# A minibinder against glutathione S-transferase

A tryptophan in a loop near the start of the target chain was the landmark of this binding site, with two helices of the starting binder gathered around it. The target was a glutathione S-transferase from the plant order Malpighiales, possibly a single domain of the protein, and the binder was a 90-residue minibinder with four helices. All structures and all changes in binding described here were predicted by computation, and none was checked by experiment.

Target sequence: MAGDQVTLLDLWASPFGMRVRIALAEKGVKYEYSEQDLWNKGALLLQMNPVHKKIPVLVDDGKPVCESLIIVQYIDEVWKDKAPLLSSDPCERAQSRFWADFVDKKLYEIGKKIYTTEGDDQEAAKKDFIGSLQV

Starting binder sequence: GLSSFFSFLKKFKSIFPGANLKMISIAVVGFSPDPSKIDAKIFRIFFLIEDNDDLDDDEKKELKKEFKKYSKKAKEYQKKILKEIIKILK

The predicted pose of the binder on its target:
Amino acid sequence: MAGDQVTLLDLWASPFGMRVRIALAEKGVKYEYSEQDLWNKGALLLQMNPVHKKIPVLVDDGKPVCESLIIVQYIDEVWKDKAPLLSSDPCERAQSRFWADFVDKKLYEIGKKIYTTEGDDQEAAKKDFIGSLQV
Amino acid sequence: GLSSFFSFLKKFKSIFPGANLKMISIAVVGFSPDPSKIDAKIFRIFFLIEDNDDLDDDEKKELKKEFKKYSKKAKEYQKKILKEIIKILK
Repeated sequence: MAGDQVTLLDLWASPFGMRVRIALAEKGVKYEYSEQDLWNKGALLLQMNPVHKKIPVLVDDGKPVCESLIIVQYIDEVWKDKAPLLSSDPCERAQSRFWADFVDKKLYEIGKKIYTTEGDDQEAAKKDFIGSLQV
Repeated sequence: GLSSFFSFLKKFKSIFPGANLKMISIAVVGFSPDPSKIDAKIFRIFFLIEDNDDLDDDEKKELKKEFKKYSKKAKEYQKKILKEIIKILK
């Protein structure tokens, strides 16, 4: 049954794992935390997410759910009466999902550049990041 | 950093008053435009190891050594941030 045995395959440093940890905490869901070694990925992670082989992965009663924003929405659906993360209104739900998708497709790519480049490239990425928040 | 995140969150709330912004707030968690902060050093290593299949064994070892160097302070900072984020979402 959904919610009976919840395990999170994660790395403490992951900003995507952080999304899931916050959603579970907001819902008050008890779960087992399983720290993964991204330098030497274990058999469980590779079994539960064979496509991308990445964390976070939520294992709910042995069934894997992958991709952090998909996992957050799964959590909202399984524990729908606890601290809703999305509105019940279809249009508001669609708008929230649009902006979450914008974050992934726009801000994440710019943010990676900020963290992994230097000098003029990094300064340009910082300006792009700030500019992307103006709607 | 924490202050940059909270500034972003407050700005989003001012643009979308009355809407449930929890999903968006969760989506932006962990991003910071200031690469000099301790959490940015950890996120840099995370992105390099997760997204880069071309790293050789020596590069992985150096990244792991650097990751361990910052882990203790970054974990303490992250716990503080997560508690504050959860307060804001309530």

Each design was made from the best one so far, called the working design, and compared with it.

## Helix 4, helix 3 and the loop before it

The first design changed binder Gln78 to Glu in helix 4, where the glutamine lay against target Trp12 and Met18. The mutation was expected to reduce affinity. Glu78 kept both neighbors and formed a salt bridge with target Arg21, but binder Asp51 lost its bridge to target Lys54, and binder Leu82 left Met18. The new ion pair may not have repaid the cost of placing a charge beside nonpolar side chains.

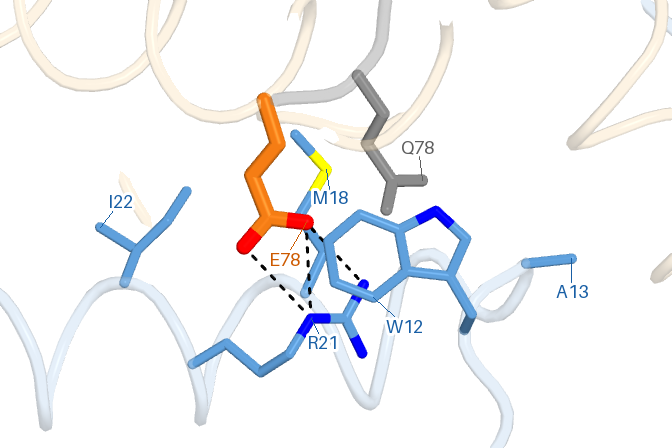
Binder Gln78 to Glu near target Trp12, Met18 and Arg21, with the old side chain in gray, the new one in orange and target residues in blue. Only one of the repeated predictions is pictured each time, with dashes for its possible hydrogen bonds; the description keeps to bonds found in a majority of the models.

In helix 3, binder Phe43 touched target Ala13, Pro15, Met18 and Tyr115. Changing Phe43 to Tyr brought a large predicted loss. The tyrosine retained only Pro15 and Tyr115. Since the two rings differ by just a hydroxyl, that group probably lacked room or a hydrogen-bond partner.

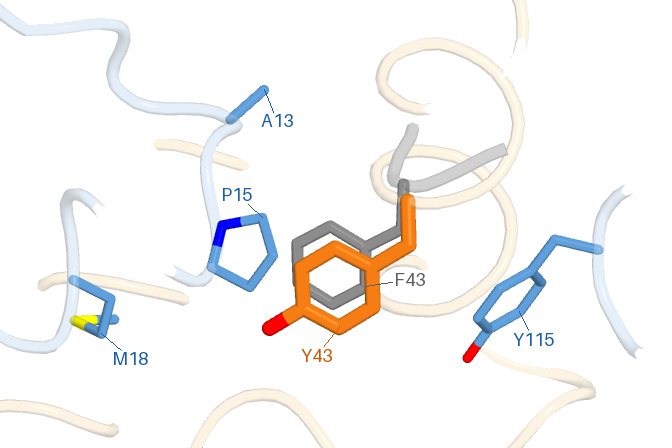
Binder Phe43 to Tyr among target Ala13, Pro15, Met18 and Tyr115.

Next came binder Pro35 to Asn, in the loop before helix 3, where the proline rested on target Ile114, Gln122 and Lys126. Predicted affinity was about the same, and proline stayed. The asparagine exchanged that packing for a hydrogen bond to target Tyr115, apparently an even trade.

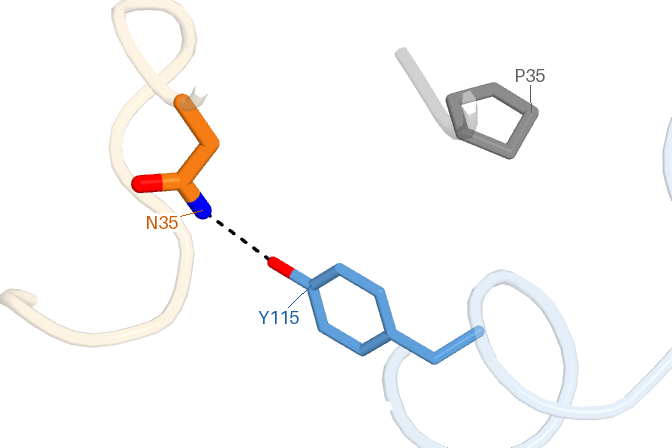
Binder Pro35 to Asn beside target Tyr115, with the old binder laid onto the new pose.

## The aromatic side chains

Binder Phe67 reached from helix 4 to target Leu11, Trp12, Ala13 and Trp39. Mutating Phe67 to Leu was expected to reduce affinity sharply. Leucine held Trp12 and Ala13 alone, and binder Ile45 and Lys60 also parted from Trp39. Although still hydrophobic, it seemed too small to span the two tryptophan-bearing loops.

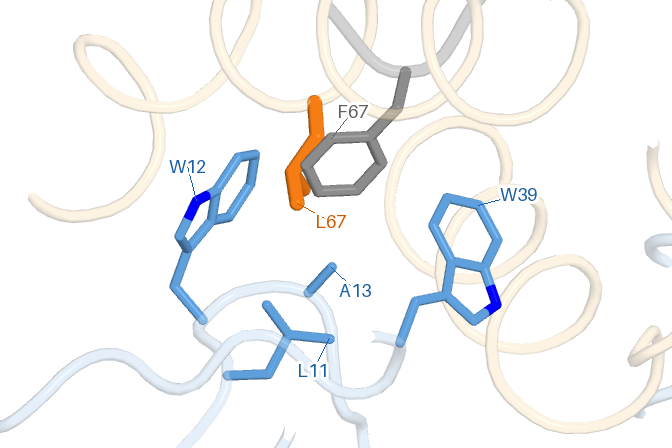
Binder Phe67 to Leu with target Leu11, Trp12, Ala13 and Trp39.

The following design changed the same loop-spanning residue, binder Phe67 to Ala. A large predicted loss resulted. Alanine reached only target Trp12, and gains elsewhere, including a backbone hydrogen bond from binder Ile49 to target Trp39, did not compensate. Both substitutions suggested that this spot needed the broad surface of the ring.

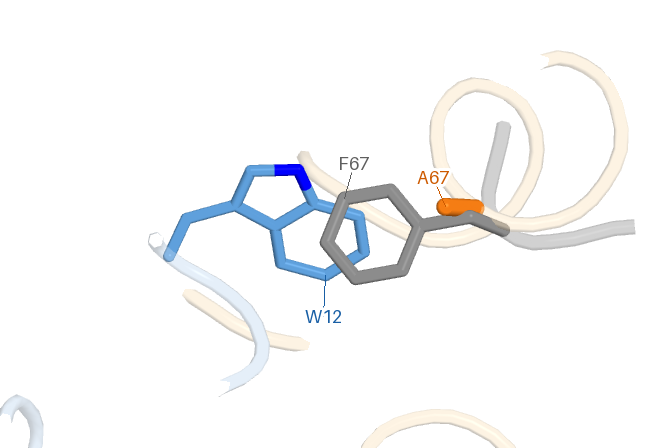
Binder Phe67 to Ala beside target Trp12, with the old binder superimposed on the new pose.

Back in helix 3, binder Phe46 sat among target Leu11, Ser14, Pro15, Phe16 and Leu38. For Phe46 to Trp, the predicted loss was large. The complex could not be modelled reliably, so there were no trustworthy new contacts to read. The larger indole may simply have overfilled the space.

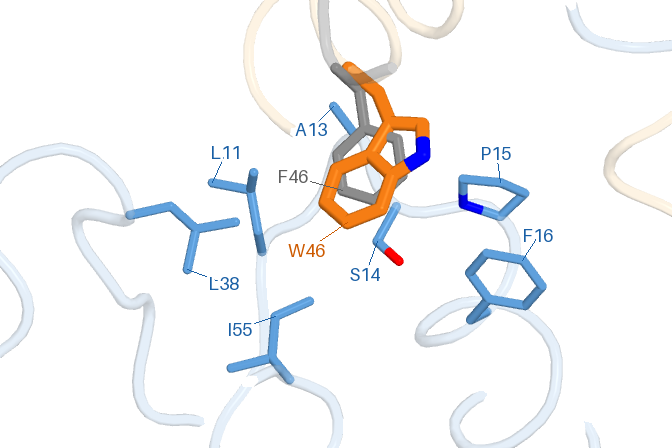
Binder Phe46 to Trp with target Leu11, Ser14, Pro15, Phe16 and Leu38.

Its neighbor, binder Phe47, contacted target Pro15, Phe16, Tyr108, Lys112 and Tyr115. Changing Phe47 to Gln was expected to reduce affinity greatly. Here too the binder's placement was uncertain, though a flexible polar amide would plausibly be a poor substitute for a ring in such aromatic surroundings.

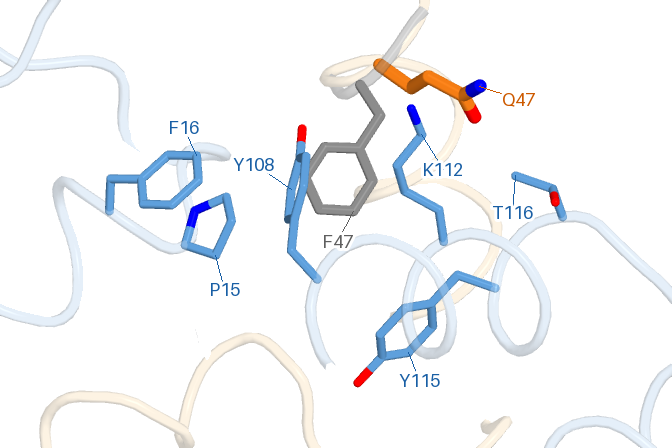
Binder Phe47 to Gln with target Pro15, Phe16, Tyr108, Lys112 and Tyr115.

One design combined binder Phe8 to Trp in helix 1 with Phe31 to Tyr in the loop after helix 2. Phe8 had touched target Phe129 and Leu133, and Phe31 had touched target Phe16, Tyr108 and Phe129. Together they gave a predicted loss. Trp8 kept the same partners, whereas Tyr31 held Tyr108 but traded the two phenylalanines for target Val103. That lost aromatic packing could have mattered, but neither mutation was tested alone.

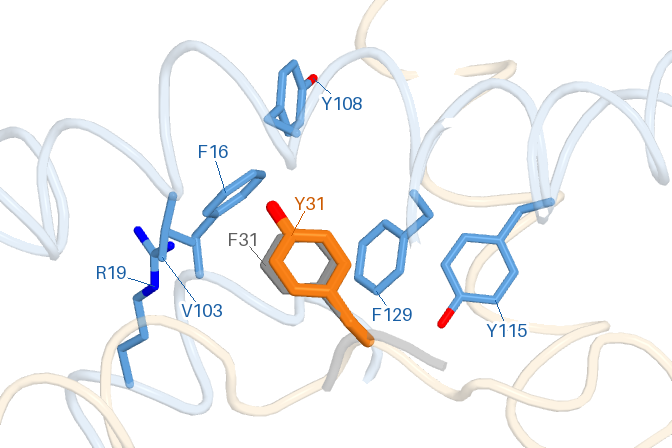
Binder Phe31 to Tyr near target Phe16, Val103, Tyr108 and Phe129.

## Along helices 3 and 4

Binder Leu82, in helix 4, lay against target Met18 and Ile22. Mutating Leu82 to Glu was expected to enhance affinity, and this became the working design. Glu82 kept both contacts and added a salt bridge to target Arg21. Its methylene groups probably stood in for leucine while its carboxylate reached the positive charge. Glu78 had reached the same arginine with a predicted loss, so the placement of the charge appeared to matter.

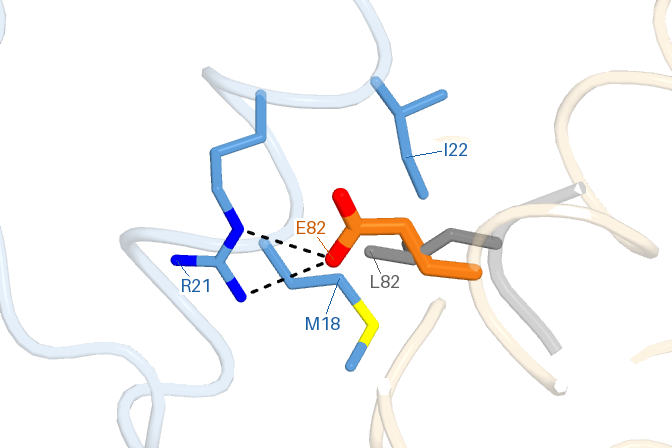
Binder Leu82 to Glu with target Met18, Arg21 and Ile22.

With Glu82 in place, binder Phe43 touched target Pro15 and Tyr115. Changing Phe43 to Ala left predicted affinity essentially unchanged, and the mutation was not carried forward. Alanine kept only Tyr115, while salt bridges appeared from binder Glu50 to target Lys54 and from binder Lys64 to target Asp37, perhaps offsetting the lost packing. The position seemed to tolerate losing its ring better than gaining a hydroxyl.

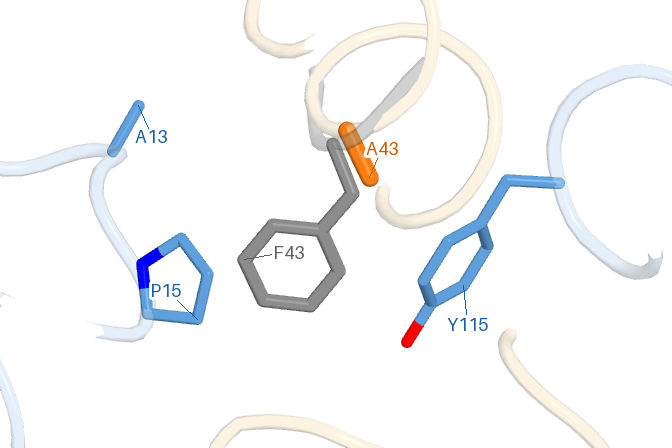
Binder Phe43 to Ala near target Ala13, Pro15 and Tyr115.

Toward the end of helix 4, binder Ile85 leaned on target Ile22. The mutation Ile85 to Asn produced a predicted loss. Asparagine still touched Ile22, but an amide is a poor match for a hydrocarbon surface, so the contact was probably worth less.

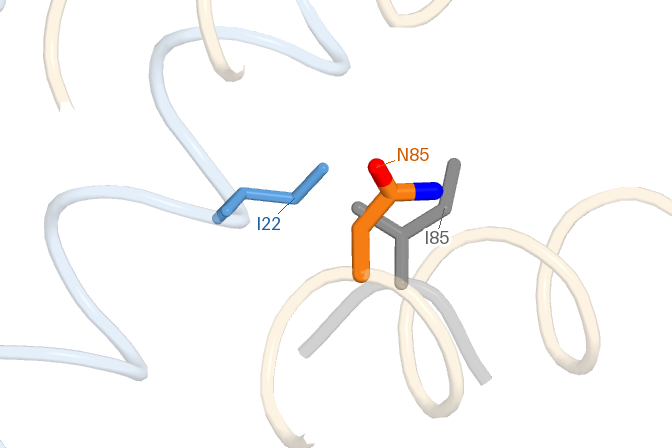
Binder Ile85 to Asn beside target Ile22.

Earlier in that helix, binder Lys64 lay against target Trp39. Changing Lys64 to Ile was expected to reduce affinity. Isoleucine maintained the contact, yet Trp39 lost its packing with binder Ile45 and its hydrogen bond to the backbone of binder Lys60. A branched side chain may have disturbed a tryptophan that the flexible lysine accommodated.

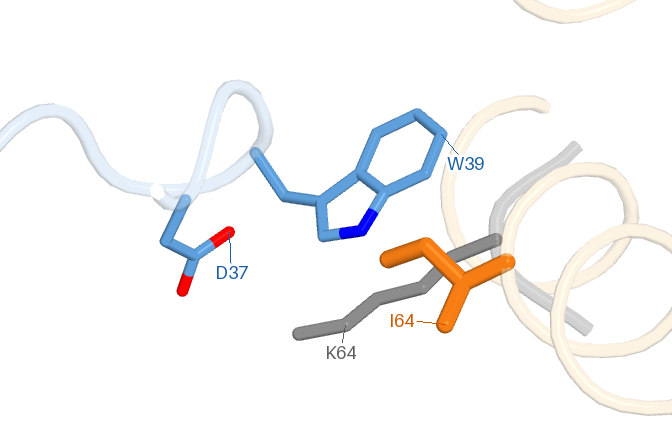
Binder Lys64 to Ile near target Asp37 and Trp39.

## Helix 2 and the surface around target Gln73

Binder Met23, in helix 2, touched target Gln73 and Leu86, and its backbone was hydrogen-bonded to that of target Leu85. With Met23 to Asp came a large predicted loss. Aspartate only grazed target Val72, Leu85 and Ser96, and the backbone bond was gone. A short, charged side chain probably could neither fill this largely nonpolar space nor recover the cost of shedding water.

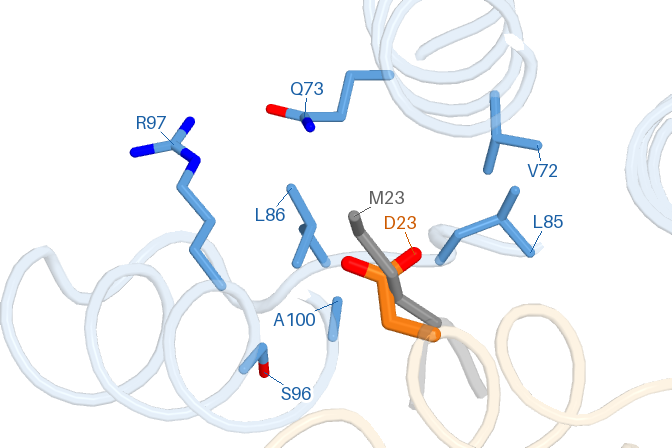
Binder Met23 to Asp among target Val72, Gln73, Leu85, Leu86 and Ser96.

The next design paired binder Met23 to Tyr with Gln78 to Asn. Met23 had the contacts just described, while Gln78 by now touched only target Trp12. The pair was expected to enhance affinity, and both mutations joined Glu82 in the working design. Tyr23 preserved the methionine's contacts and extended to target Leu69, Val72, Ser96, Arg97 and Ala100, with hydrogen bonds to Gln73 and the backbone of Leu69. Asn78 touched target Met18 in place of Trp12. A ring that filled the space and found polar partners was an attractive explanation, but the share due to each mutation remained unknown.

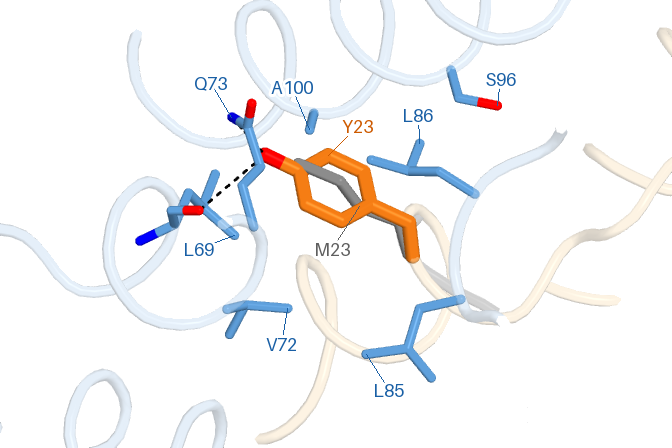
Binder Met23 to Tyr among target Leu69, Val72, Gln73, Leu86, Ser96 and Ala100.

## Around the target helix bearing Pro15, Met18 and Arg21

Binder Leu48 to Val and Glu82 to Asp shortened two side chains at once. Leu48, in helix 3, had touched target Thr116, and Glu82 had lain across target Met18 and Ile22 while pairing with Arg21. The predicted loss was large. Val48 made no consistent target contact, and Asp82 kept the salt bridge and Ile22 but lost Met18. Reduced reach at either position, or both, could have been responsible.

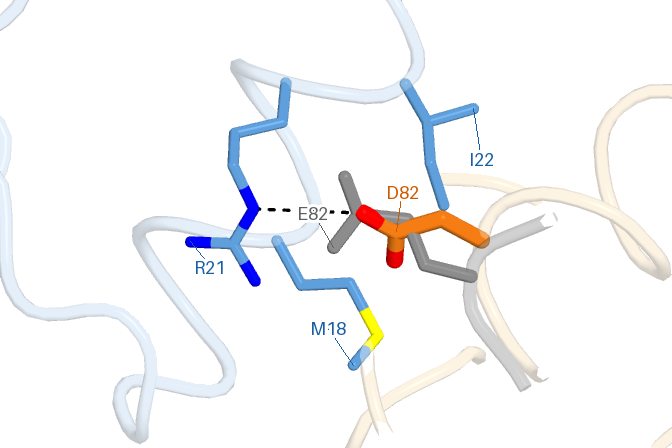
Binder Glu82 to Asp with target Met18, Arg21 and Ile22.

Binder Phe47 to Gln was then tried on the updated working design, where the ring still met target Pro15, Phe16, Tyr108, Lys112 and Tyr115. It was again expected to reduce affinity greatly. This time the contacts could be read: glutamine hydrogen-bonded to Tyr108 and touched Lys112, but gave up Pro15, Phe16 and Tyr115. The polar bond apparently could not replace the ring's packing.

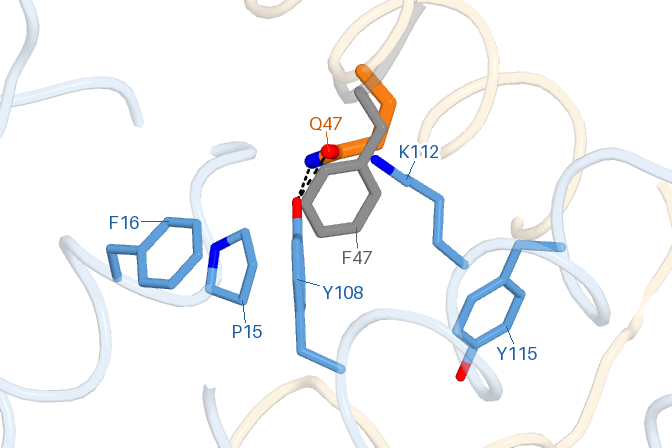
Binder Phe47 to Gln among target Pro15, Phe16, Tyr108, Lys112 and Tyr115.

In helix 4, binder Ser71 only brushed target Trp12. Changing Ser71 to Val led to a large predicted loss. Valine made fuller contact with Trp12, but far away, binder Ser7, Lys11 and Ile15 separated from target Leu133, Val135 and Trp99, respectively. The local contact did not explain the result, though the extra bulk may have tilted the binder.

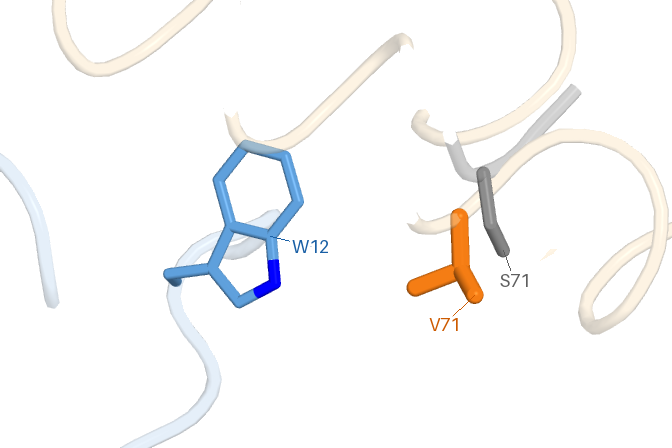
Binder Ser71 to Val beside target Trp12.

Binder Ile81, also in helix 4, had no lasting contact with the target. Mutating Ile81 to Tyr gave a predicted gain, and the change was kept. Tyr81 reached target Met18, as binder Phe43 now did too, while binder Ser71 settled against target Trp12. The longer side chain likely helped enclose the methionine in nonpolar packing.

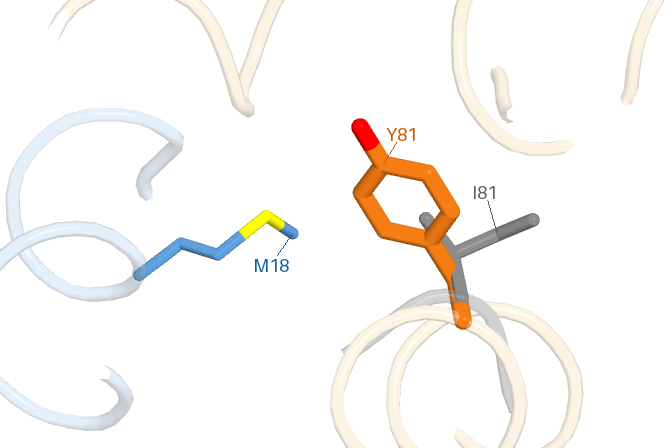
Binder Ile81 to Tyr beside target Met18.

## The whole interface

The best design carried Met23 to Tyr, Gln78 to Asn, Ile81 to Tyr and Leu82 to Glu. Together these were expected to enhance affinity greatly over the start, and the interface was modelled with confidence.

Final binder sequence: GLSSFFSFLKKFKSIFPGANLKYISIAVVGFSPDPSKIDAKIFRIFFLIEDNDDLDDDEKKELKKEFKKYSKKAKEYNKKYEKEIIKILK

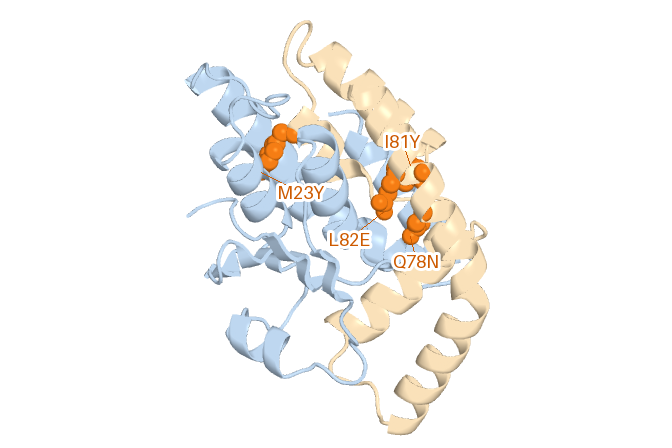
The final complex, with the target in pale blue, the binder in pale orange and the side chains that differ from the start as orange spheres.

The predictions favored a binder anchored by phenylalanines at positions 46, 47 and 67, covering target Pro15 and Phe16 and linking the loops that carry Trp12 and Trp39. At binder position 23 they favored tyrosine, tested only alongside Asn78, with room for both packing and hydrogen bonds. Along helix 4 they preferred Tyr81 against target Met18, a nonpolar residue at 85 against target Ile22, and a glutamate at 82 that could pack while pairing with target Arg21.

Binder positions 35 and 43 tolerated asparagine and alanine, respectively. The predictions argued against shrinking Phe67, enlarging Phe46, adding a hydroxyl to Phe43, putting an amide at 47 or 85, or placing an acid at 23 or 78. They also disfavored shortening 48 and 82 together, or enlarging 8 and 31 together. Beside target Trp39 and Trp12, they preferred the binder's flexible Lys64 and small Ser71 to branched hydrophobic replacements.